Substitutions in a minibinder against a DUF4126 domain-containing protein

The target is a DUF4126 domain-containing protein from Chloroflexales.

Target sequence: MSAQDIKEGIQYALAFATAGAGTSFSIKAFIPLPAIDAVPQALIIKTMTHQIGQVYGYSNLKGLTAFAGILTGSGSGMKVASELASGLPIAGAGANAATSFALHMTTGISLIIVFELIQQQVITAEYIRNTTTSDITFLLGLASQILADVLRGNDGVEATLAAVAKFKVPSTISA

Starting binder sequence: MTEEERKALKELAKFAKKLKEMVKNGSSTEDLSELVKEVEKIIDKFPDNEEILKRGYNLLAPIMIAIAIIAARKYLEAKQ

A model of the two together, with the target as the first chain:
């Protein structure tokens, strides 16, 4: 149930983060793959959002796609991704690839946290539309901790459940 | 459903068959990237049609994973 959904969601995040890394760094220094740079990072994020949403049975992803775009485009998201990228086993492939990987992972895990909260009826889908900068920073902080757990070889399920349990609903939504 | 929406669903089905052949035949990342562009055009044209969006993104997902696998394989081969 939640454990299986989290596990499947994290597997999708890993797959798309790998695609993001593979399409973002200059592979020409190692492999001449000029067409691979033609896959837009924004499209990878939209596709990841859709696939993770399908794990949770969420059929209308427009708001979530916009939310995922905010997560990836925020200054906080780039800062978190840059800090995590230095610890990744792919840092030798290039800073851009490592940062793209970390950014996609934290975005995907943030979506999983939000979907878990909606599934548990702690928040509604309106949270997505009313998210503040403070909420985004807090969510990305939780996602970065879960990513660190996944990078240590864990499946991220327990870490995600712990993060969901720590989440405090903004007073304007819980009312 | 409009005639344009019906045509789009039919095109997505054709692209799904094309992807199966491309994976079977070991198509290049250039060919896969072109298919991504074609599917994206359909998705962008019908932003309010949930069936087209669902089928379009379900098609994009395996294409992007295939591109990632090919890129990783070529990277490892180049290291030898």

All structures and outcomes here are computed, so a prediction, rather than an assay, settles each comparison.

Round 1. The starting design, serving as the template, receives E30D/Y57N/A68M. On helix 2, E30 touches target A35; on helix 3, Y57 lies against target K46, T47 and H50, and A68 against target T18 and A19. The variant is predicted to bind more weakly and is set aside. No reliable pose emerges. Losing the broad tyrosine ring or crowding the alanine site could be responsible, but the three substitutions cannot be separated.

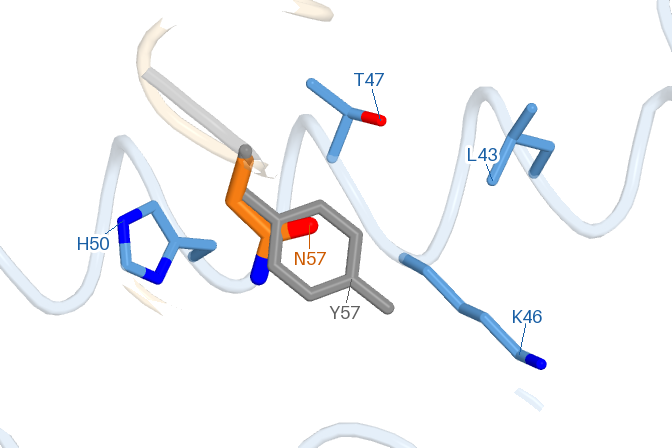
Y57N laid onto the template's pose near target L43, K46, T47 and H50, with the old side chain gray, the new one orange and target residues blue. The close-ups each come from a single predicted structure, whose polar contacts are dashed; only those that persist from model to model count as bonds in the text.

Round 2. D44N removes a negative charge from helix 2, at a position with no persistent target contact. Computed binding goes up, and the variant becomes the template. N44 also stays clear of the target, while binder I70 gains a contact with target L33. Any benefit is presumably indirect, since the contacts at position 44 do not explain it.

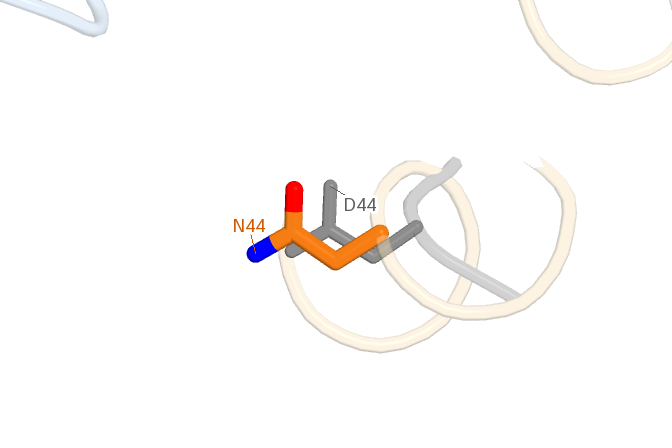
D44N, with no target residue near enough to be drawn.

Round 3. K54F puts an aromatic ring on helix 3 in place of a lysine that rests against target H50. The variant underperforms badly in silico, and the template stands. The model cannot place this binder with confidence. A flexible chain with a charged tip may suit the polar surroundings of H50 better than a rigid, nonpolar ring.

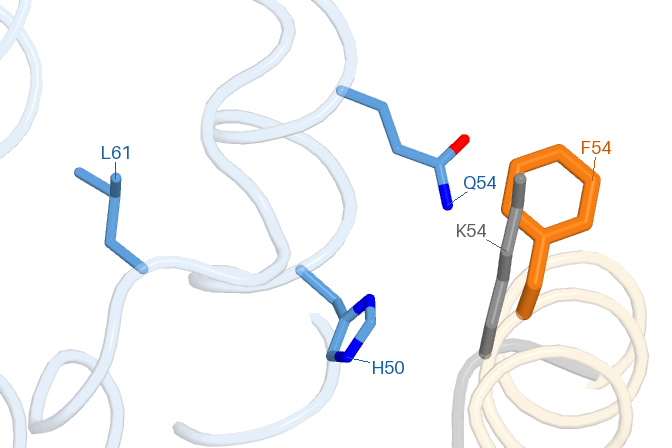
K54F with target H50, Q54 and L61.

Round 4. E40R reverses the charge of a helix 2 glutamate that lies against L43, on a target helix. The substitution is expected to reduce affinity sharply and is dropped. No dependable pose is found. Target K46 is one turn from L43, so an arginine might meet repulsion where an acid is favorable, although E40 shows no salt bridge.

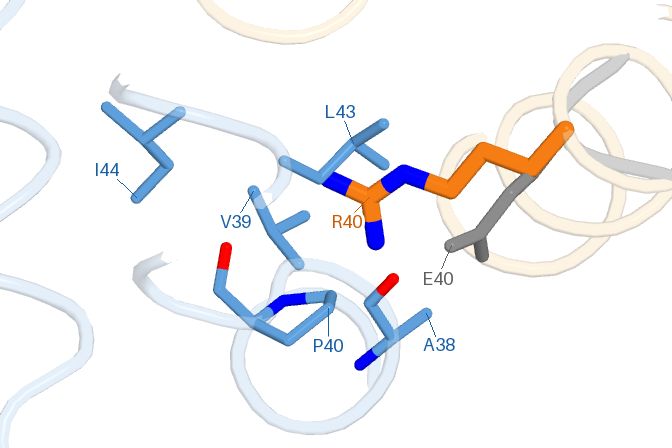
E40R laid onto the template's pose, with target A38, V39, P40, L43 and I44.

Round 5. S33M replaces a small helix 2 hydroxyl residue that touches A35 in a target loop and, in the starting design, hydrogen-bonds to its backbone. Computed binding goes down, so S33 stays. The variant's placement is uncertain. Methionine cannot offer the same hydrogen bond and may be too long for so close an approach to the loop.

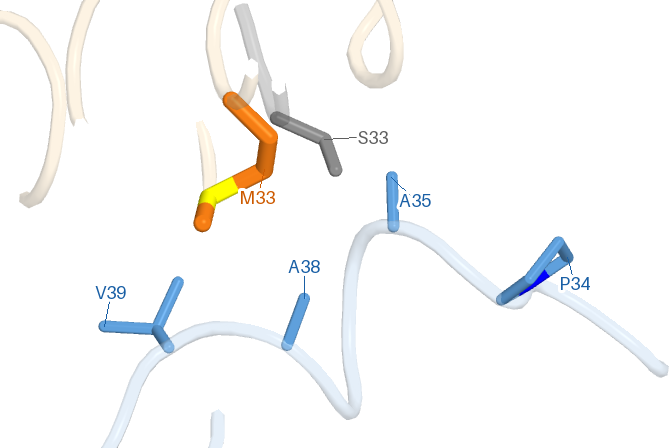
S33M with target P34, A35, A38 and V39.

Round 6. E50Q/Y57Q/A71D alters three positions along helix 3. E50 grazes target S59, N60 and L61, Y57 covers target K46, T47 and H50, and A71 lightly touches target I31, L33 and I36. This combination is predicted to bind far more weakly and is not kept. It yields no trustworthy pose. As in round 1, the tyrosine ring is gone, and an aspartate would also be awkward among three aliphatic target residues; either could contribute.

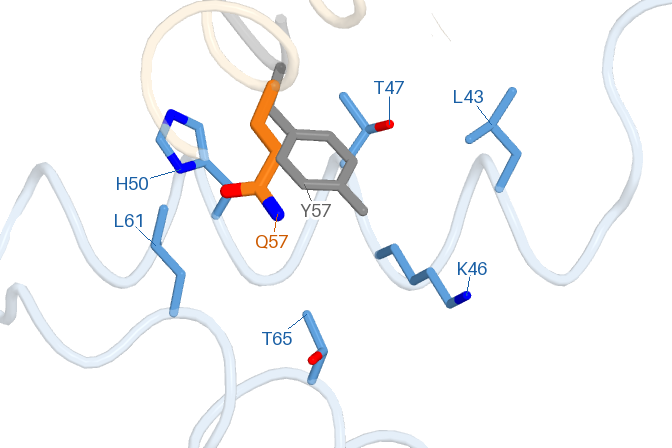
Y57Q laid onto the template's pose, with target L43, K46, T47, H50, L61 and T65.

Round 7. Y75E exchanges a tyrosine near the end of helix 3, in contact with target I31 and A93, for an acid. The variant underperforms the template in silico and is discarded. E75 finds no lasting partner and the binder shifts, with binder T29 leaving target L33 and A35, and binder S33 leaving A35. A charged group is probably a poor match for the nonpolar patch that the ring covered.

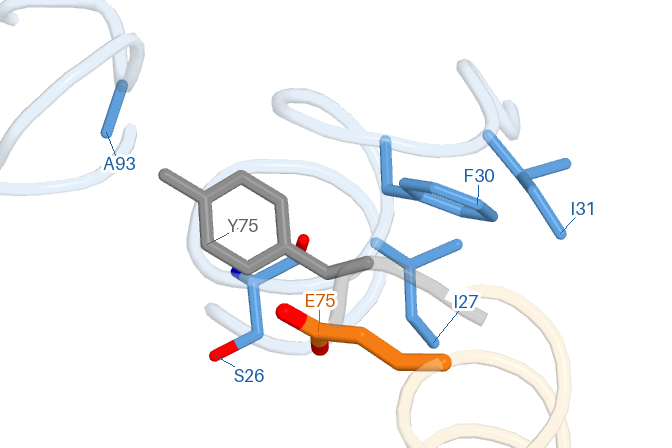
Y75E with target S26, I27, F30, I31 and A93.

Round 8. M64L changes a methionine in the middle of helix 3 that nestles among target V39, L43, I44 and T47. Predicted affinity falls, and the template is unchanged. Leucine reaches the same residues, but contacts elsewhere rearrange. Binder E50 gains a hydrogen bond to target N60, and binder A61 and Y75 pick up target F16 and F25, respectively. Binder D48 loses its salt bridge to target K62, binder K54 leaves target H50, and binder T29 leaves target L33. Since the site remains hydrophobic, the particular shape of leucine is the likelier cause.

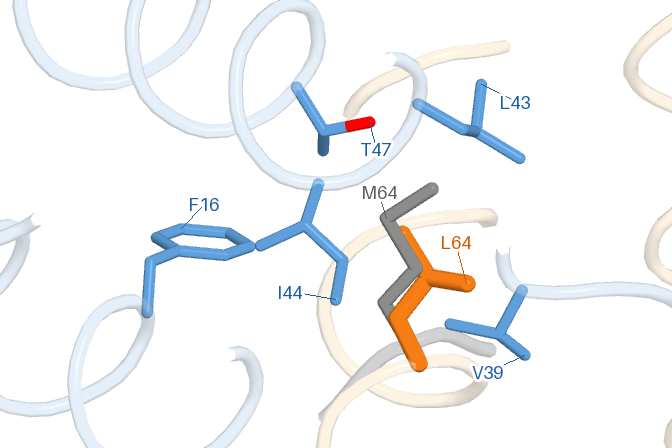
M64L with target F16, V39, L43, I44 and T47.

Round 9. P47K replaces a proline in the loop between binder helices 2 and 3, where it just brushes target K62. The variant is predicted to bind much more weakly and is rejected. The model settles on no clear pose. Proline may help fix the turn between the helices, and lysine would both relax that restraint and bring a positive charge toward target K62.

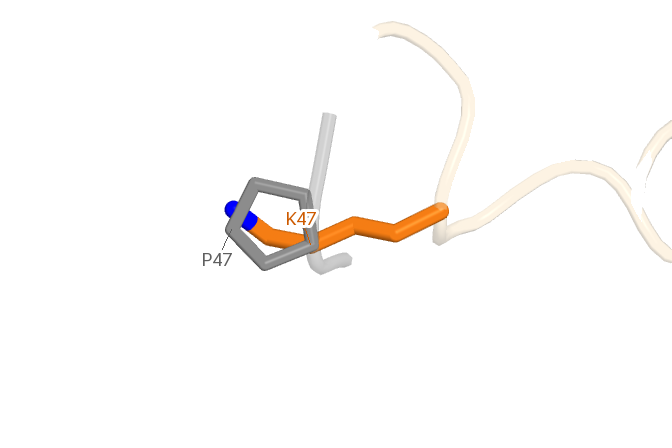
P47K, with no target residue close enough to appear.

Round 10. E40A trims the glutamate lying against target L43 to a methyl group. Computed binding drops, and E40 is retained. The complex is not predicted with confidence. Because alanine adds neither bulk nor positive charge, the result suggests that glutamate contributes something of its own, through its reach, its charge or both.

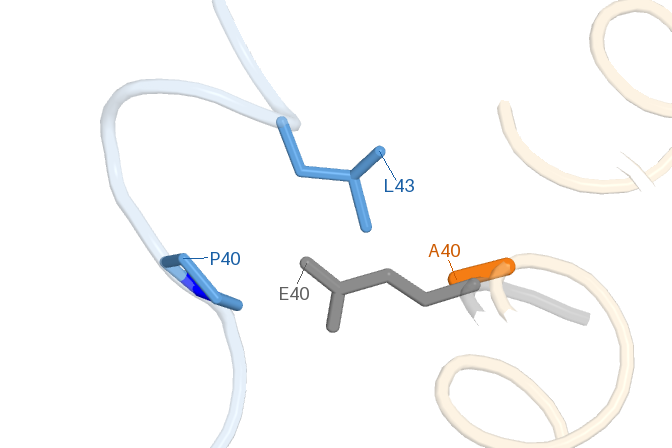
E40A with target P40 and L43.

Round 11. M64I/A72E/Y75Q modifies helix 3. M64 contacts target V39, L43, I44 and T47, A72 has no regular partner, and Y75 contacts target I31 and A93. The variant outperforms the template in silico, and all three substitutions are carried forward. In a shifted pose, I64 keeps target V39 and T47 and trades L43 and I44 for F16. E72 reaches target L33, as does binder A71, and Q75 rests on target P32. Binder T29 and S33 lose the same contacts as in round 7, so those appear dispensable. A better fit at position 64 and a new hold on the target loop are both plausible, but no single substitution can be credited.

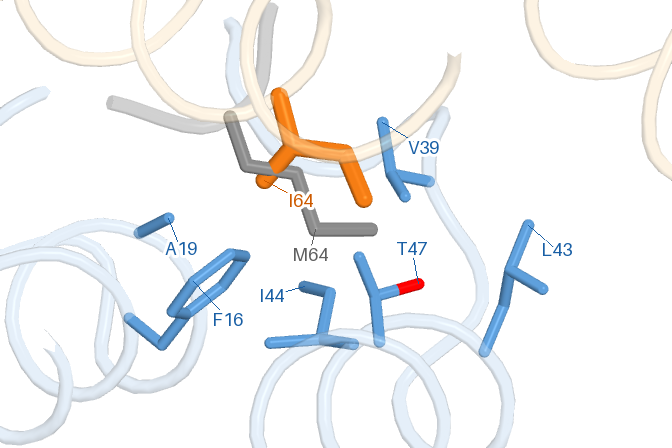
M64I with target F16, A19, V39, L43, I44 and T47.

Round 12. V36I/E40W/A68L enlarges three side chains. On helix 2, V36 skims target V39 and L43, and E40 lies against L43; on helix 3, A68 meets target A19. The set is expected to reduce affinity greatly and is not adopted. I36 now sits against target V39, W40 against target L43 and K46, and L68 against target A19 and I31. The pose moves, and binder N58 gains a hydrogen bond to target Q51. These added contacts bring no net benefit, perhaps because the extra bulk displaces the helices or because the acid at position 40 is missing.

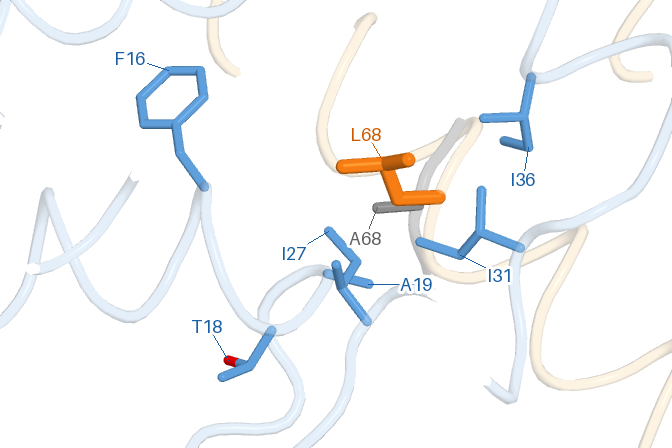
A68L with target F16, T18, A19, I27, I31 and I36.

Round 13. E72Q neutralizes the helix 3 glutamate that touches target L33. Computed binding is essentially unchanged, and the template keeps E72. Q72 holds the same contact, while binder Q75 gains target P34 and binder A71 loses target L33. The length and polarity shared by the two side chains seem to matter more here than charge.

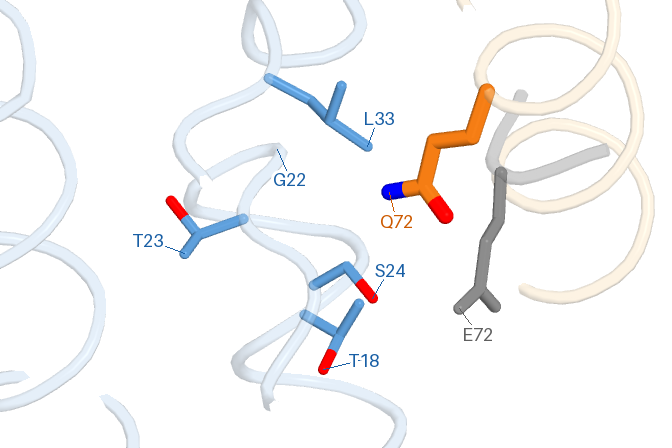
E72Q with target T18, G22, T23, S24 and L33.

Round 14. E40T places a short, β-branched residue on helix 2 where glutamate meets target L43. The variant is predicted to bind far more weakly, leaving the template as it is. T40 hardly reaches L43, the binder moves, and its A71 parts from target L33. Threonine lacks both the length and the charge of glutamate, and its lower helix propensity may add to the cost.

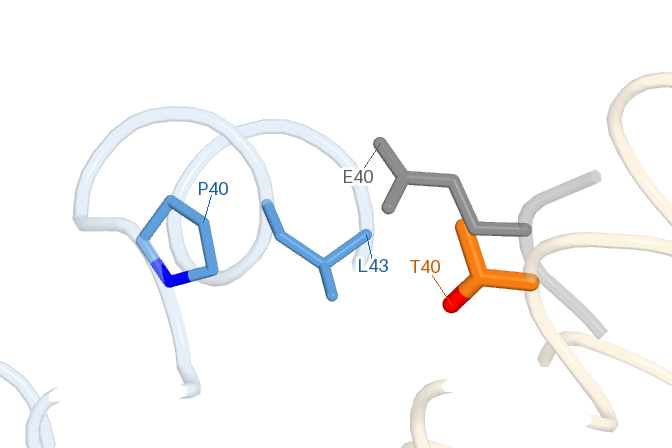
E40T with target P40 and L43.

Round 15. In E40D/Y57W/A61L, the outgoing residues are E40 against target L43, Y57 against target K46, T47 and H50, and A61 against target Q51. Computed binding falls steeply, and none of the three is kept. No convincing pose is obtained. Aspartate preserves the charge with less reach, while tryptophan and leucine, one helical turn apart, may crowd the target helix. Their separate effects are unknown.

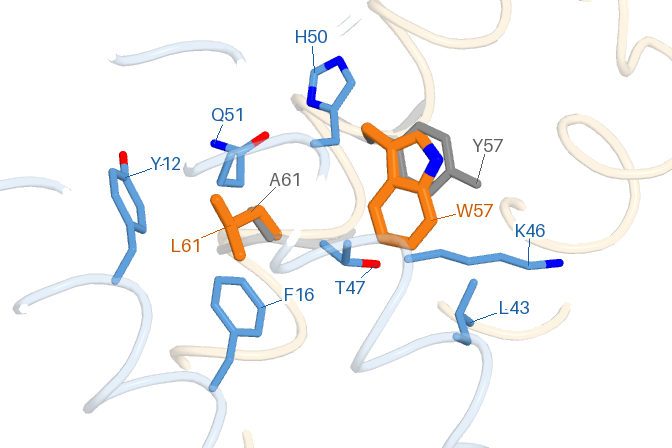
Y57W/A61L laid onto the template's pose, with target Y12, F16, L43, K46, T47, H50 and Q51.

Round 16. K79L makes the binder's penultimate residue hydrophobic, replacing a helix 3 lysine that has no stable target contact. The substitution is expected to enhance affinity substantially and enters the template. L79 only grazes target I31, and binder A71 loses its contact with target L33, so the contacts explain little of so large a gain. Leucine may suit the nonpolar loop better than a charged residue does, or it may steady the end of the helix.

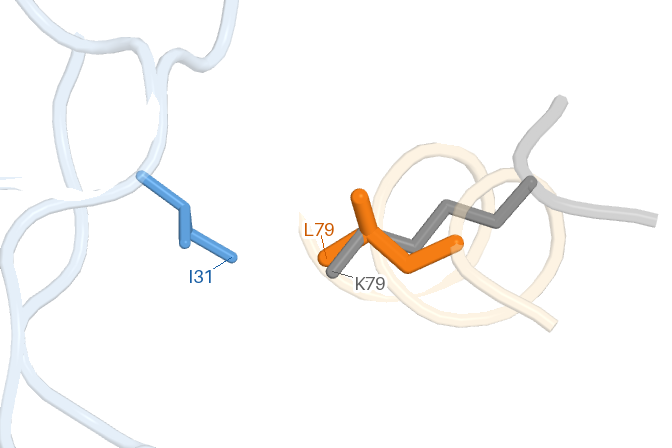
K79L with target I31.

Round 17. E40Q swaps the acid beside target L43 for an amide of nearly the same size. The variant underperforms by a wide margin in silico, and E40 remains. Q40 still lies against L43, so that contact alone is insufficient. Together with the other replacements at this position, the result points to a need for negative charge, possibly for a longer-range attraction to target K46.

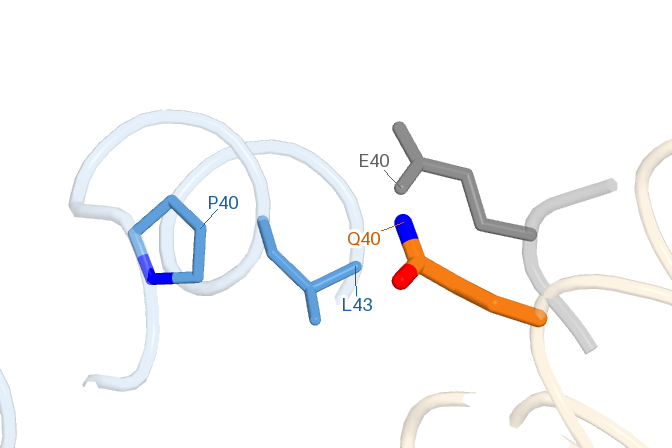
E40Q with target P40 and L43.

The best design is the round 16 variant, which carries D44N/M64I/A72E/Y75Q/K79L. It is predicted to bind far more tightly than the starting design, with a confidently modelled interface.

Final binder sequence: MTEEERKALKELAKFAKKLKEMVKNGSSTEDLSELVKEVEKIINKFPDNEEILKRGYNLLAPIIIAIAIIAERKQLEALQ

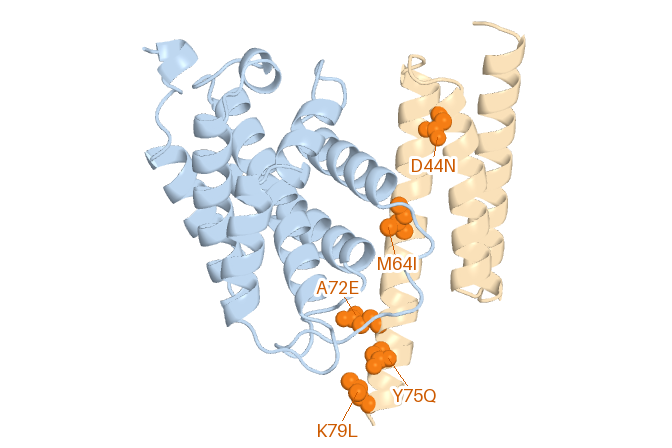
The whole final complex, with the target pale blue, the binder pale orange and the side chains that differ from the start as orange spheres.

Against this target, the predictions favor a binder whose helix 3 presents a mostly nonpolar face. At its center, binder I64 contacts target F16, V39 and T47, and binder I65 contacts target Y12, A15 and F16. Binder L60 meets target L43, while binder I67 and A71 meet target I36. Leucine at position 64 fares worse than methionine, and isoleucine is supported only as part of a combination. Toward the start of the helix, binder Y57 covers target K46, T47 and H50, and binder N58 hydrogen-bonds to target Q54. Binder A61 and A68 sit against target Q51 and A19. Keeping the tyrosine and the small residues at 61, 68 and 71 is the cautious choice, although their replacements were tested only in groups.

At the other end of helix 3, the target's loops take both polar and nonpolar partners. Binder E72 hydrogen-bonds to target S24 and S26 and touches L33, and glutamine scores about as well there. Binder L76 lies on target I31, and leucine is strongly preferred to lysine at nearby position 79.

On helix 2, the clearest preference is for glutamate at position 40, beside target L43: every replacement tested alone lowers computed binding, even glutamine. Asparagine is favored over aspartate at position 44, despite having no steady contact. The predictions also argue against methionine at 33, lysine in place of the loop proline at 47, phenylalanine at 54 and glutamate at 75.